# Shaping a nanobody against Protein ren

A leucine on one helix of Protein ren, from Enterobacteriaceae, lies beneath a cluster of hydrophobic side chains from the starting binder, a 126-residue nanobody. The structures and binding effects described here all come from computation, not from measurement.

Target sequence: MSAKTMKGKQAILRYLETHKTFTAKDVATECGMTINCITKNALDLERARKIVLVSKVWRTVTYRLATPEEQDGTGAQLH

Starting nanobody: QVQLQESGGGLVAAGGSLRLSCAASGNIRGIVSMGWYRQAPGKERELVASIFLGILENYADSVKGRFTISRDNAKNTVYLAMASLKPEDTAVYYCAARSYRGRLLNYRDVSAYAYWGQGTQVTVSS

Predicted complex (target, then binder):
């Protein structure tokens, strides 16, 4: 995992320490990275089951932290 | 229940290095953060380092650049690599773990940590 990819993932998780949800714009604005970079990092975290989609309105995707059950993959949930 | 088992403490000369280990066992499924706190005589327990989801590392300002936290997910073990040790690093070091609570996390809040190790003494001689 590259240093740039790790910085974006860390920025997302740091934002979630104080906010219930995030969008790529929220995190990018706070950390000074591009929206595109944060979007890619969010997709990686979602594939790893660390965050889950809350809503998608037009181009804006909102995420939250996954619960232990969502992170573990138990139940009927598929990615 | 989660059990935390620390190892790696001891006596070391100033400028030296130590590596602490903390192995987690039991019902570890809900654990989202693990880390290290320390308590020197006459002082309150303070954050040293924590790691959230194996990704986000946090450090006390006093240890930044000298200490590195890491996690081995396969072994459910967290390490604290301590370098350039100073006498002021002398303390009992406690491993701590926190589960998901449904609201956002304050990694500095000692009360958010549900599980604690017994502590391991680190003594740095001058």
């Amino acid at each position: 995992m590259s240093a740039k990819t790790m910085k974006g993932k860390q920025a997302i998780l740091r934002y979630l320490e104080t906010h219930k949800t995030f969008t790529a714009k929220d995190v990018a604005t706070e950390c000074g990275m591009t929206i595109n970079c944060i979007t890619k990092n969010a997709l990686d975290l979602e594939r790893a089951r660390k965050i889950v989609l809350v809503s998608k309105v037009w181009r804006t995707v909102t995420y939250r932290l996954a619960t232990p059950e969502e992170q573990d993959g138990t139940g009927a949930q598929l990615h | 229940q989660v059990q935390l088992q620390e190892s790696g403490g001891g006596l070391v000369a100033a400028g030296g290095s130590l590596r602490l280990s903390c192995a987690a066992s039991g019902n570890i499924r809900g654990i989202v953060s693990m880390g290290w706190y320390r308590q020197a005589p006459g002082k309150e327990r303070e954050l040293v380092a924590s790691i959230f989801l194996g990704i986000l590392e946090n450090y006390a300002d006093s240890v930044k650049g000298r200490f590195t936290i890491s996690r081995d997910n396969a072994k459910n073990t967290v390490y604290l690599a301590m370098a350039s040790l100073k006498p002021e690093d002398t303390a009992v070091y406690y491993c701590a773990a926190r589960s998901y609570r449904g609201r956002l996390l304050n990694y500095r809040d000692v009360s958010a940590y549900a599980y604690w190790g017994q502590g391991t003494q680190v003594t740095v001689s001058s």

Numbering runs sequentially along each chain and follows no antibody scheme. That leucine is the target's Leu13, covered by Phe52, Leu53, Ile55 and Leu56 of the binder's CDR2 loop. Nearby on the target are Lys9, Gln10, Arg14 and Glu17, along with Leu65 on a strand.

Each round makes one or more replacements in the current lead, the best design so far, and compares the variant with it.

## Around the target's Leu13 helix

Q: Round 1. Does Tyr107Lys raise predicted binding?

A: It doesn't; predicted binding is about flat, and the starting design remains the lead. The binder's Tyr107, in CDR3, only grazes the target's Glu17, and lysine just brushes Glu17 and Thr18. The pose shifts, and the binder's Ile55 loses its packing on Lys9. Lysine could complement glutamate, but no salt bridge appears.

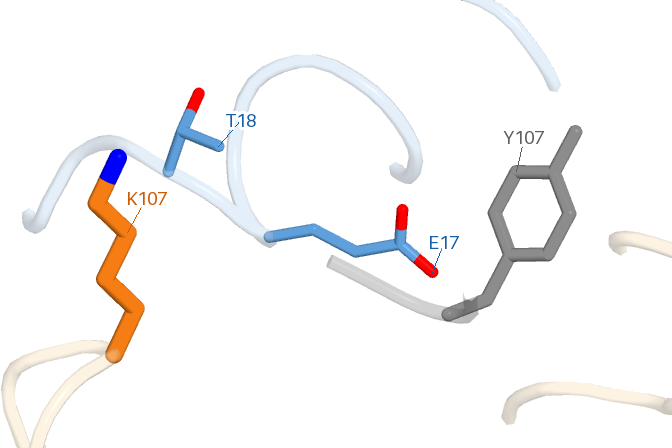
Tyr107Lys near Glu17 and Thr18, with the old binder laid onto the new pose, the old side chain gray, the new one orange and target residues blue. These views use one predicted model apiece and draw its polar contacts as dashes; a bond that most other predictions lack is treated as absent in the text.

Q: Round 2. Could Arg29Gln+Leu56Val+Tyr100His give the binder a tighter hold in the model?

A: No, the modelled hold is looser, and the lead stands. In the lead, Arg29 of CDR1 forms a salt bridge with the target's Asp72. Leu56 rests against the target's Gln10, Leu13, Arg14 and Glu17, and Tyr100 of CDR3 against Leu65, Thr67 and Pro68. The variant has no reliable pose. Removing a charge and shrinking two packing side chains could each cost something, but their effects cannot be separated.

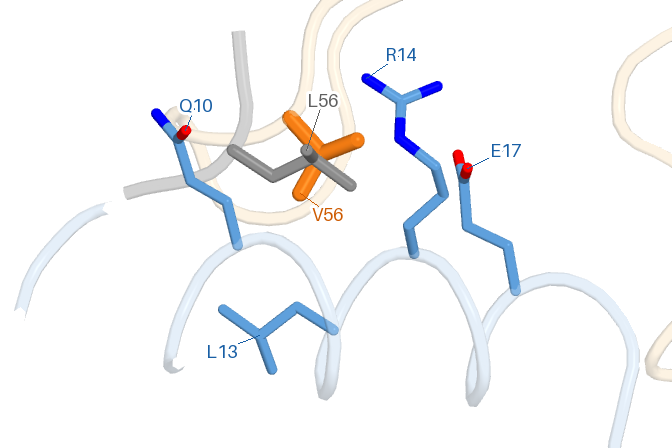
Leu56Val with the target's Gln10, Leu13, Arg14 and Glu17.

Q: Round 3. Consider Asn58Arg. Does it raise, lower or preserve predicted binding?

A: It raises predicted binding, and this variant becomes the current lead. The binder's Asn58, in CDR2, hydrogen-bonds to the target's Arg14. Arginine instead forms a salt bridge with Glu17, while bringing its positive charge close to that of Arg14. The new ion pair apparently outweighs both the repulsion and the lost hydrogen bond.

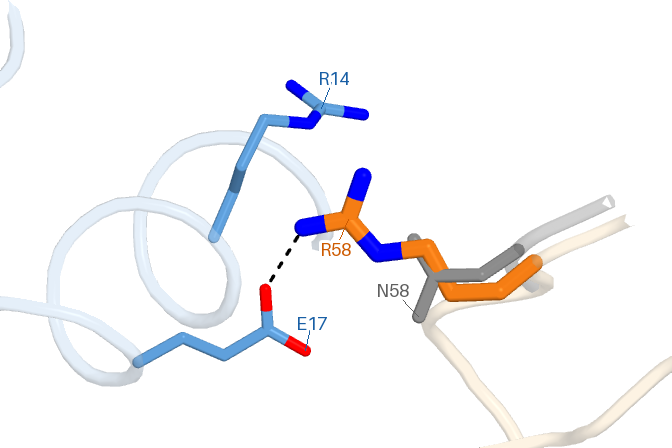
Asn58Arg beside the target's Arg14 and Glu17.

Q: Round 4. Would the Arg58Pro variant be expected to bind better or worse than the current lead?

A: Far worse, by prediction, so Arg58 stays. No convincing pose emerges. Proline cannot supply the salt bridge to the target's Glu17, and its ring restricts the backbone, which may also disturb CDR2.

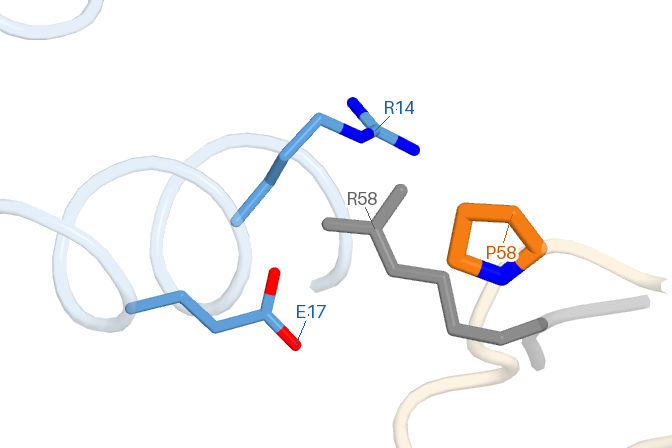
Arg58Pro laid onto the earlier design's pose, with the target's Arg14 and Glu17.

## The CDR2 and CDR3 footprints

Q: Round 5. How would you classify the effect of Leu105Pro on computed affinity: enhancing, neutral or detrimental?

A: Neutral, as computed, and the lead keeps Leu105. In the starting design this CDR3 residue shares a backbone hydrogen bond with the target's Glu17, but in the current lead it has no persistent contact. Proline has none either, so there is probably little here to lose.

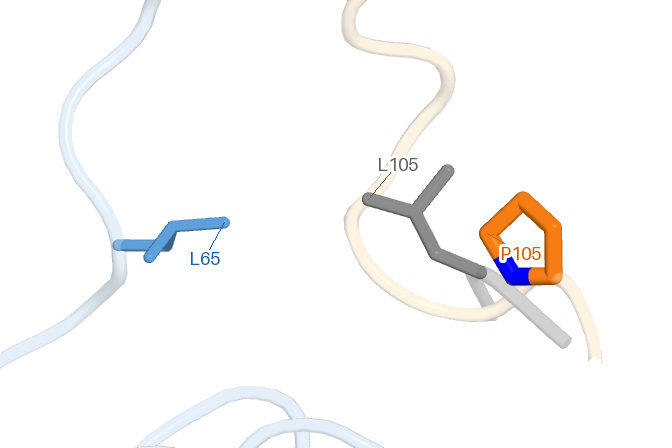
Leu105Pro, shown with the target's Leu65.

Q: Round 6. Does Leu53Ser+Ile55Tyr+Arg58Trp raise predicted binding?

A: It doesn't; it lowers predicted binding sharply and is dropped. In the lead, Leu53 lies against the target's Leu13 and Lys50. Ile55 touches Met6, Lys9, Gln10 and Leu13, with a backbone hydrogen bond to Gln10, while Arg58 pairs with Glu17. The variant cannot be placed with confidence. It makes one hydrophobic residue small and polar, enlarges another and removes a charge, and this round cannot apportion the loss.

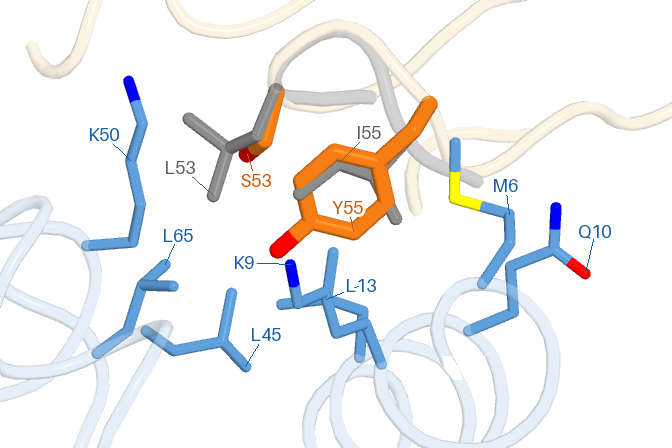
Ile55Tyr and Leu53Ser laid onto the earlier design's pose, with target residues including Lys9, Gln10, Leu13 and Lys50.

Q: Round 7. Could Ile28Thr+Gly102Asn+Arg103Tyr tighten the modelled hold on the target?

A: Yes, the modelled hold is much tighter, and all three replacements enter the lead. Binder positions 28, in CDR1, and 102, in CDR3, make no lasting contact before or after. Arg103 lies against the target's Lys20, whereas Tyr103 settles on Leu65, a natural partner for an aromatic ring.

Elsewhere, the binder's Arg98 gains a salt bridge to Glu17, Phe52 gains packing on Glu17, and Leu104 reaches Lys20. This suggests that CDR3 sits better as a whole, though no single replacement can take the credit.

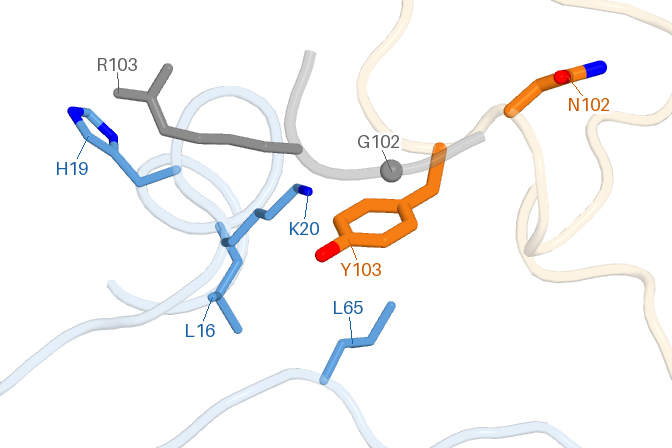
Arg103Tyr and Gly102Asn, with the old binder laid onto the new pose, near the target's Leu16, His19, Lys20 and Leu65.

Q: Round 8. Consider Tyr107Glu. Is predicted binding raised, lowered or preserved?

A: Predicted binding is lowered, so Tyr107 stays. Where tyrosine skims the target's Glu17, glutamate sets one negative charge near another. The binder's Ile55 also loses its packing on Gln10. Since lysine makes little difference in round 1, this position seems to tolerate a positive charge better than a negative one.

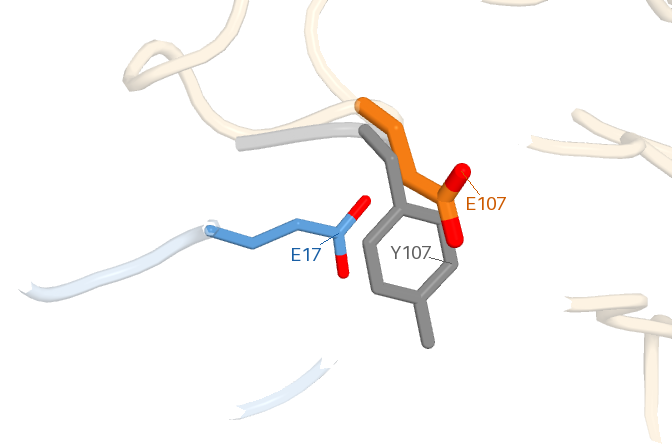
Tyr107Glu beside the target's Glu17.

Q: Round 9. Would the Ile55Val+Leu56Arg+Leu104Ile variant be expected to bind better or worse than the current lead?

A: It is predicted to bind far worse and is set aside. The lead's Ile55 and Leu56 cover the target's helix around Gln10 and Leu13, and its Leu104 meets Glu17, Thr18 and Lys20. The variant yields no trustworthy pose. Arginine at 56 might be unwelcome near the target's Leu13 and Arg14, but the shorter valine or the differently branched isoleucine could also contribute.

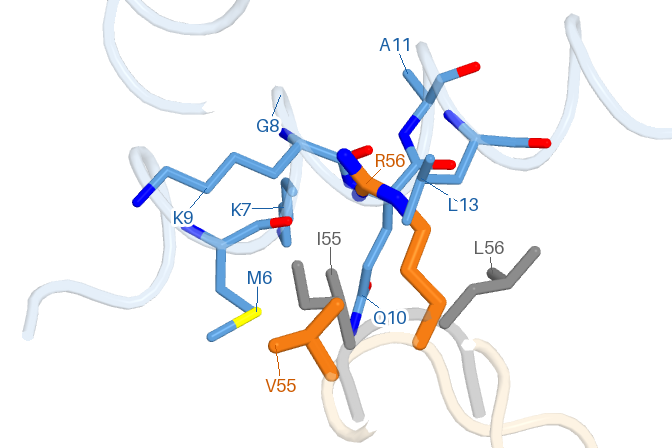
Leu56Arg and Ile55Val laid onto the earlier design's pose, with target residues including Lys9, Gln10 and Leu13.

Q: Round 10. Is the effect of Leu104Tyr on computed affinity enhancing, neutral or detrimental?

A: Detrimental in the computation, so Leu104 is kept. Tyrosine retains the contact with the target's Lys20 but trades Glu17 and Thr18 for His19. The binder's Tyr100 gains Ala66, and Tyr103 gains Leu16 and a hydrogen bond to the Lys20 backbone. Meanwhile, Ile55 loses its packing on Lys9 and Gln10. The larger ring may reposition CDR3 at the expense of CDR2, a reminder that new contacts need not add up to a better design.

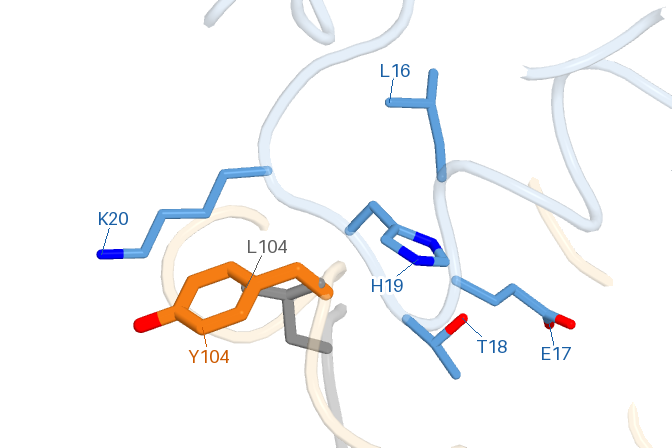
Leu104Tyr beside the target's stretch from Leu16 to Lys20.

## Between the target's Leu13 and Leu65

Q: Round 11. Does Leu53Met raise predicted binding?

A: It does; predicted binding rises, and Met53 joins the lead. In the design it replaces, Leu53 touches only the target's Leu13. Methionine keeps that contact, extends to Lys50, Leu65 and Gln71, and makes a backbone hydrogen bond to Lys50. The binder's Ile55 now reaches Lys50 too. A longer, unbranched side chain probably fits the space between these target residues better.

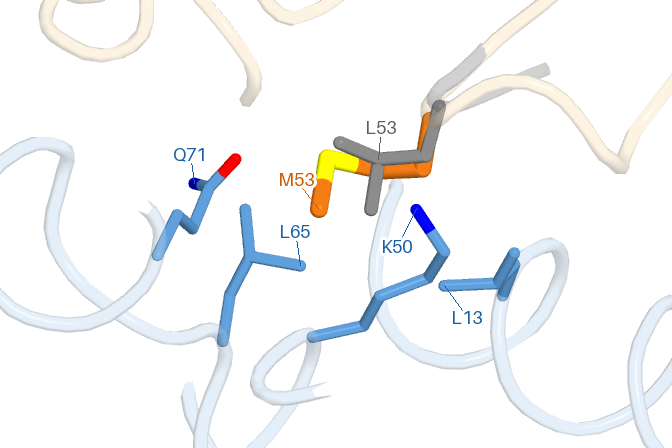
Leu53Met among the target's Leu13, Lys50, Leu65 and Gln71.

Q: Round 12. Could Tyr103Leu give the binder a tighter predicted hold?

A: No, the predicted hold is far looser, and Tyr103 remains. Both side chains lie against the target's Leu65, so the contacts do not explain the drop. Tyrosine's broad ring may cover that surface or support CDR3 in a way leucine cannot. Hydrophobic character alone appears insufficient.

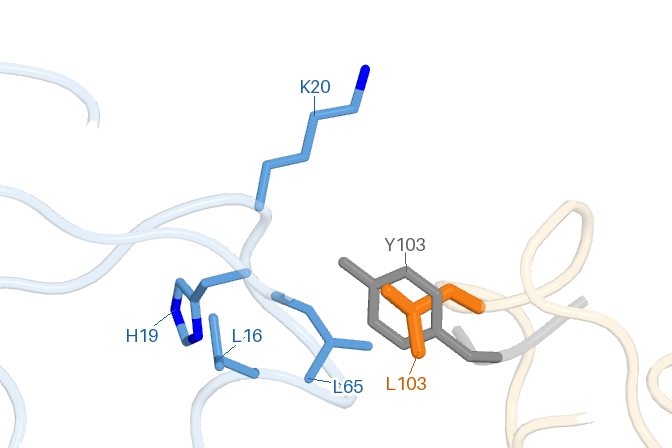
Tyr103Leu with the target's Leu16, His19, Lys20 and Leu65.

Q: Round 13. Consider Arg58Trp on its own. Does it raise, lower or preserve modelled binding?

A: It lowers modelled binding greatly, leaving the lead unchanged. Tryptophan gives up the salt bridge with the target's Glu17 and finds no stable contact in return. The binder's Ile55 also loses its packing on Lys9 and Gln10. Bulk seems a poor substitute for a polar partner beside the target's Arg14 and Glu17.

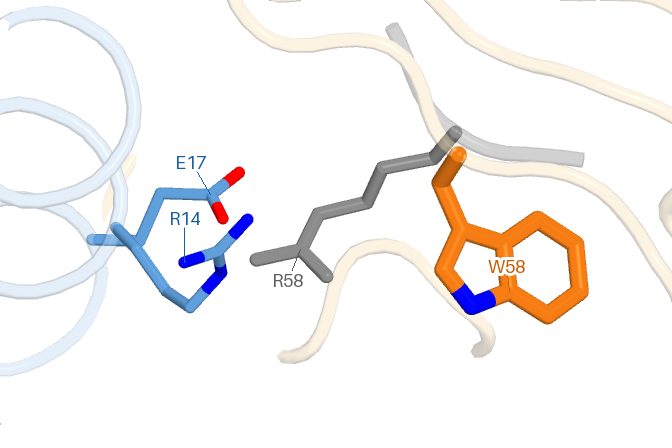
Arg58Trp near the target's Arg14 and Glu17.

Q: Round 14. Would the Tyr100Arg variant be expected to bind better or worse than the current lead?

A: Far worse in the prediction, so Tyr100 stays. The tyrosine lies across the target's Leu65, Thr67 and Pro68. Arginine contacts Leu65, Ala66 and Thr67 and hydrogen-bonds to the backbone of Leu65 and Ala66, but it loses Pro68 and approaches the target's Arg64. The lost ring packing and the charge repulsion plausibly outweigh those hydrogen bonds.

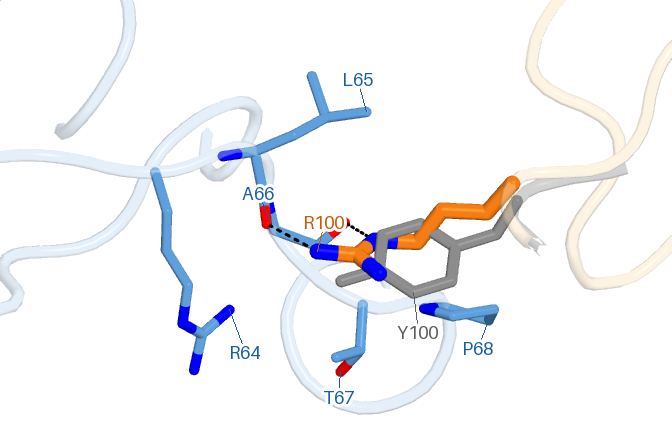
Tyr100Arg beside the target's stretch from Arg64 to Pro68.

## CDR2 against the helix

Q: Round 15. How would you classify the effect of Ile55Arg on computed affinity: enhancing, neutral or detrimental?

A: Strongly detrimental, as computed, and the lead keeps Ile55. This isoleucine nestles against the target's Lys9, Gln10, Leu13 and Lys50, with a backbone hydrogen bond to Gln10. With arginine, no dependable pose is found. A long, positive side chain is probably ill suited to a hydrophobic spot flanked by lysines.

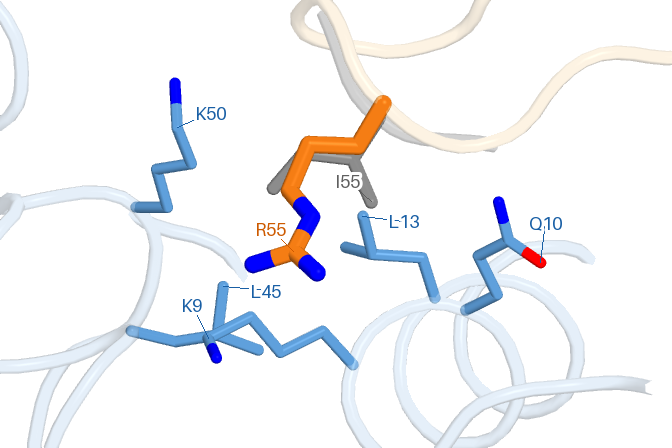
Ile55Arg laid onto the earlier design's pose, with the target's Lys9, Gln10, Leu13, Leu45 and Lys50.

Q: Round 16. Does Phe52Gly raise predicted binding?

A: It doesn't; predicted binding falls steeply, and Phe52 is retained. Its ring spans the target's Leu13, Glu17 and Leu65, linking helix and strand. The glycine variant has no well-defined pose. Removing the side chain likely leaves a gap in the hydrophobic core of the interface and may loosen CDR2.

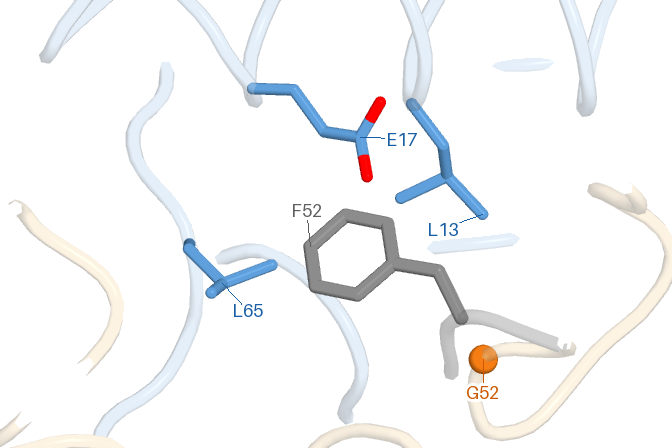
Phe52Gly laid onto the earlier design's pose, with the target's Leu13, Glu17 and Leu65.

Q: Round 17. Could Arg58Asn tighten the modelled hold on the target?

A: No, the modelled hold is looser, so Arg58 stays. Restoring asparagine recovers the hydrogen bond to the target's Arg14 but forfeits the salt bridge with Glu17. The binder's Arg29 also loses its packing on Pro68. This mirrors round 3 and supports the inference that the ion pair is the more valuable interaction.

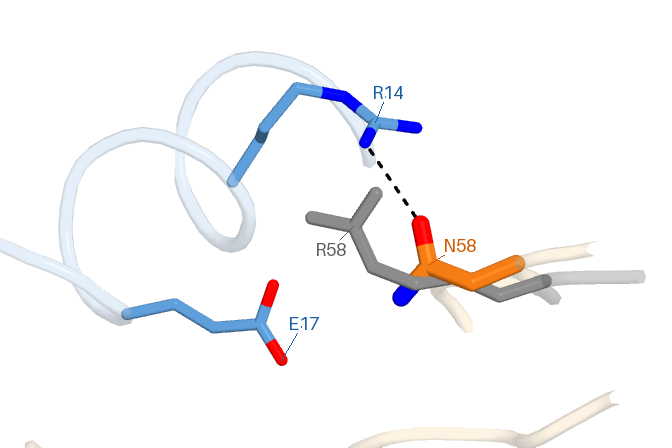
Arg58Asn beside the target's Arg14 and Glu17.

## What this target wants from a binder

The best design overall is the lead from round 11, carrying Ile28Thr+Leu53Met+Asn58Arg+Gly102Asn+Arg103Tyr. It is predicted to bind far better than the starting nanobody, and its interface is modelled with confidence.

Final nanobody: QVQLQESGGGLVAAGGSLRLSCAASGNTRGIVSMGWYRQAPGKERELVASIFMGILERYADSVKGRFTISRDNAKNTVYLAMASLKPEDTAVYYCAARSYRNYLLNYRDVSAYAYWGQGTQVTVSS

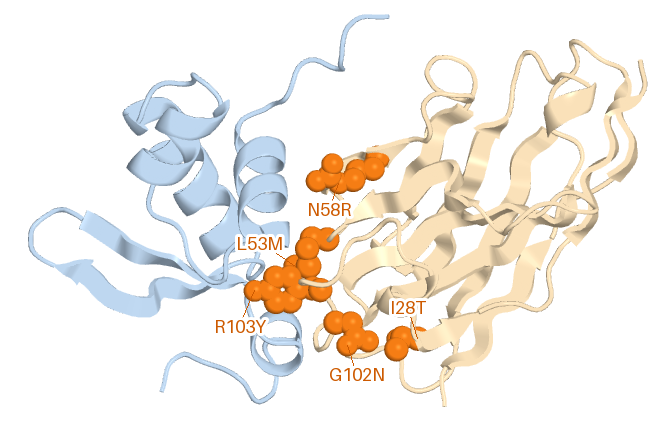
The whole final complex, with the target pale blue, the binder pale orange and the side chains that differ from the start as orange spheres.

The predictions favor hydrophobic cover over the target's Leu13 and Leu65. In CDR2, that means an aromatic ring at 52, a flexible methionine at 53 and a compact isoleucine at 55. In CDR3, it means tyrosines at 100 and 103 against Leu65, with leucine preferred to tyrosine at 104, beside Thr18 and Lys20. The binder's Leu56 and Arg29 also contact the target, but neither is tested alone.

The predictions also favor positive charge that reaches the target's Glu17. Arginine is the best residue tried at binder position 58, despite the nearby Arg14, and Arg98 pairs with the same glutamate.

They disfavor arginine at binder positions 55 and 100, where the target is both hydrophobic and positively charged, and glutamate at 107, near Glu17. They also argue against stripping the ring from 52 or 103, and against proline or tryptophan at 58. Proline at 105 and lysine at 107, both at the margin of the interface, are predicted to change little.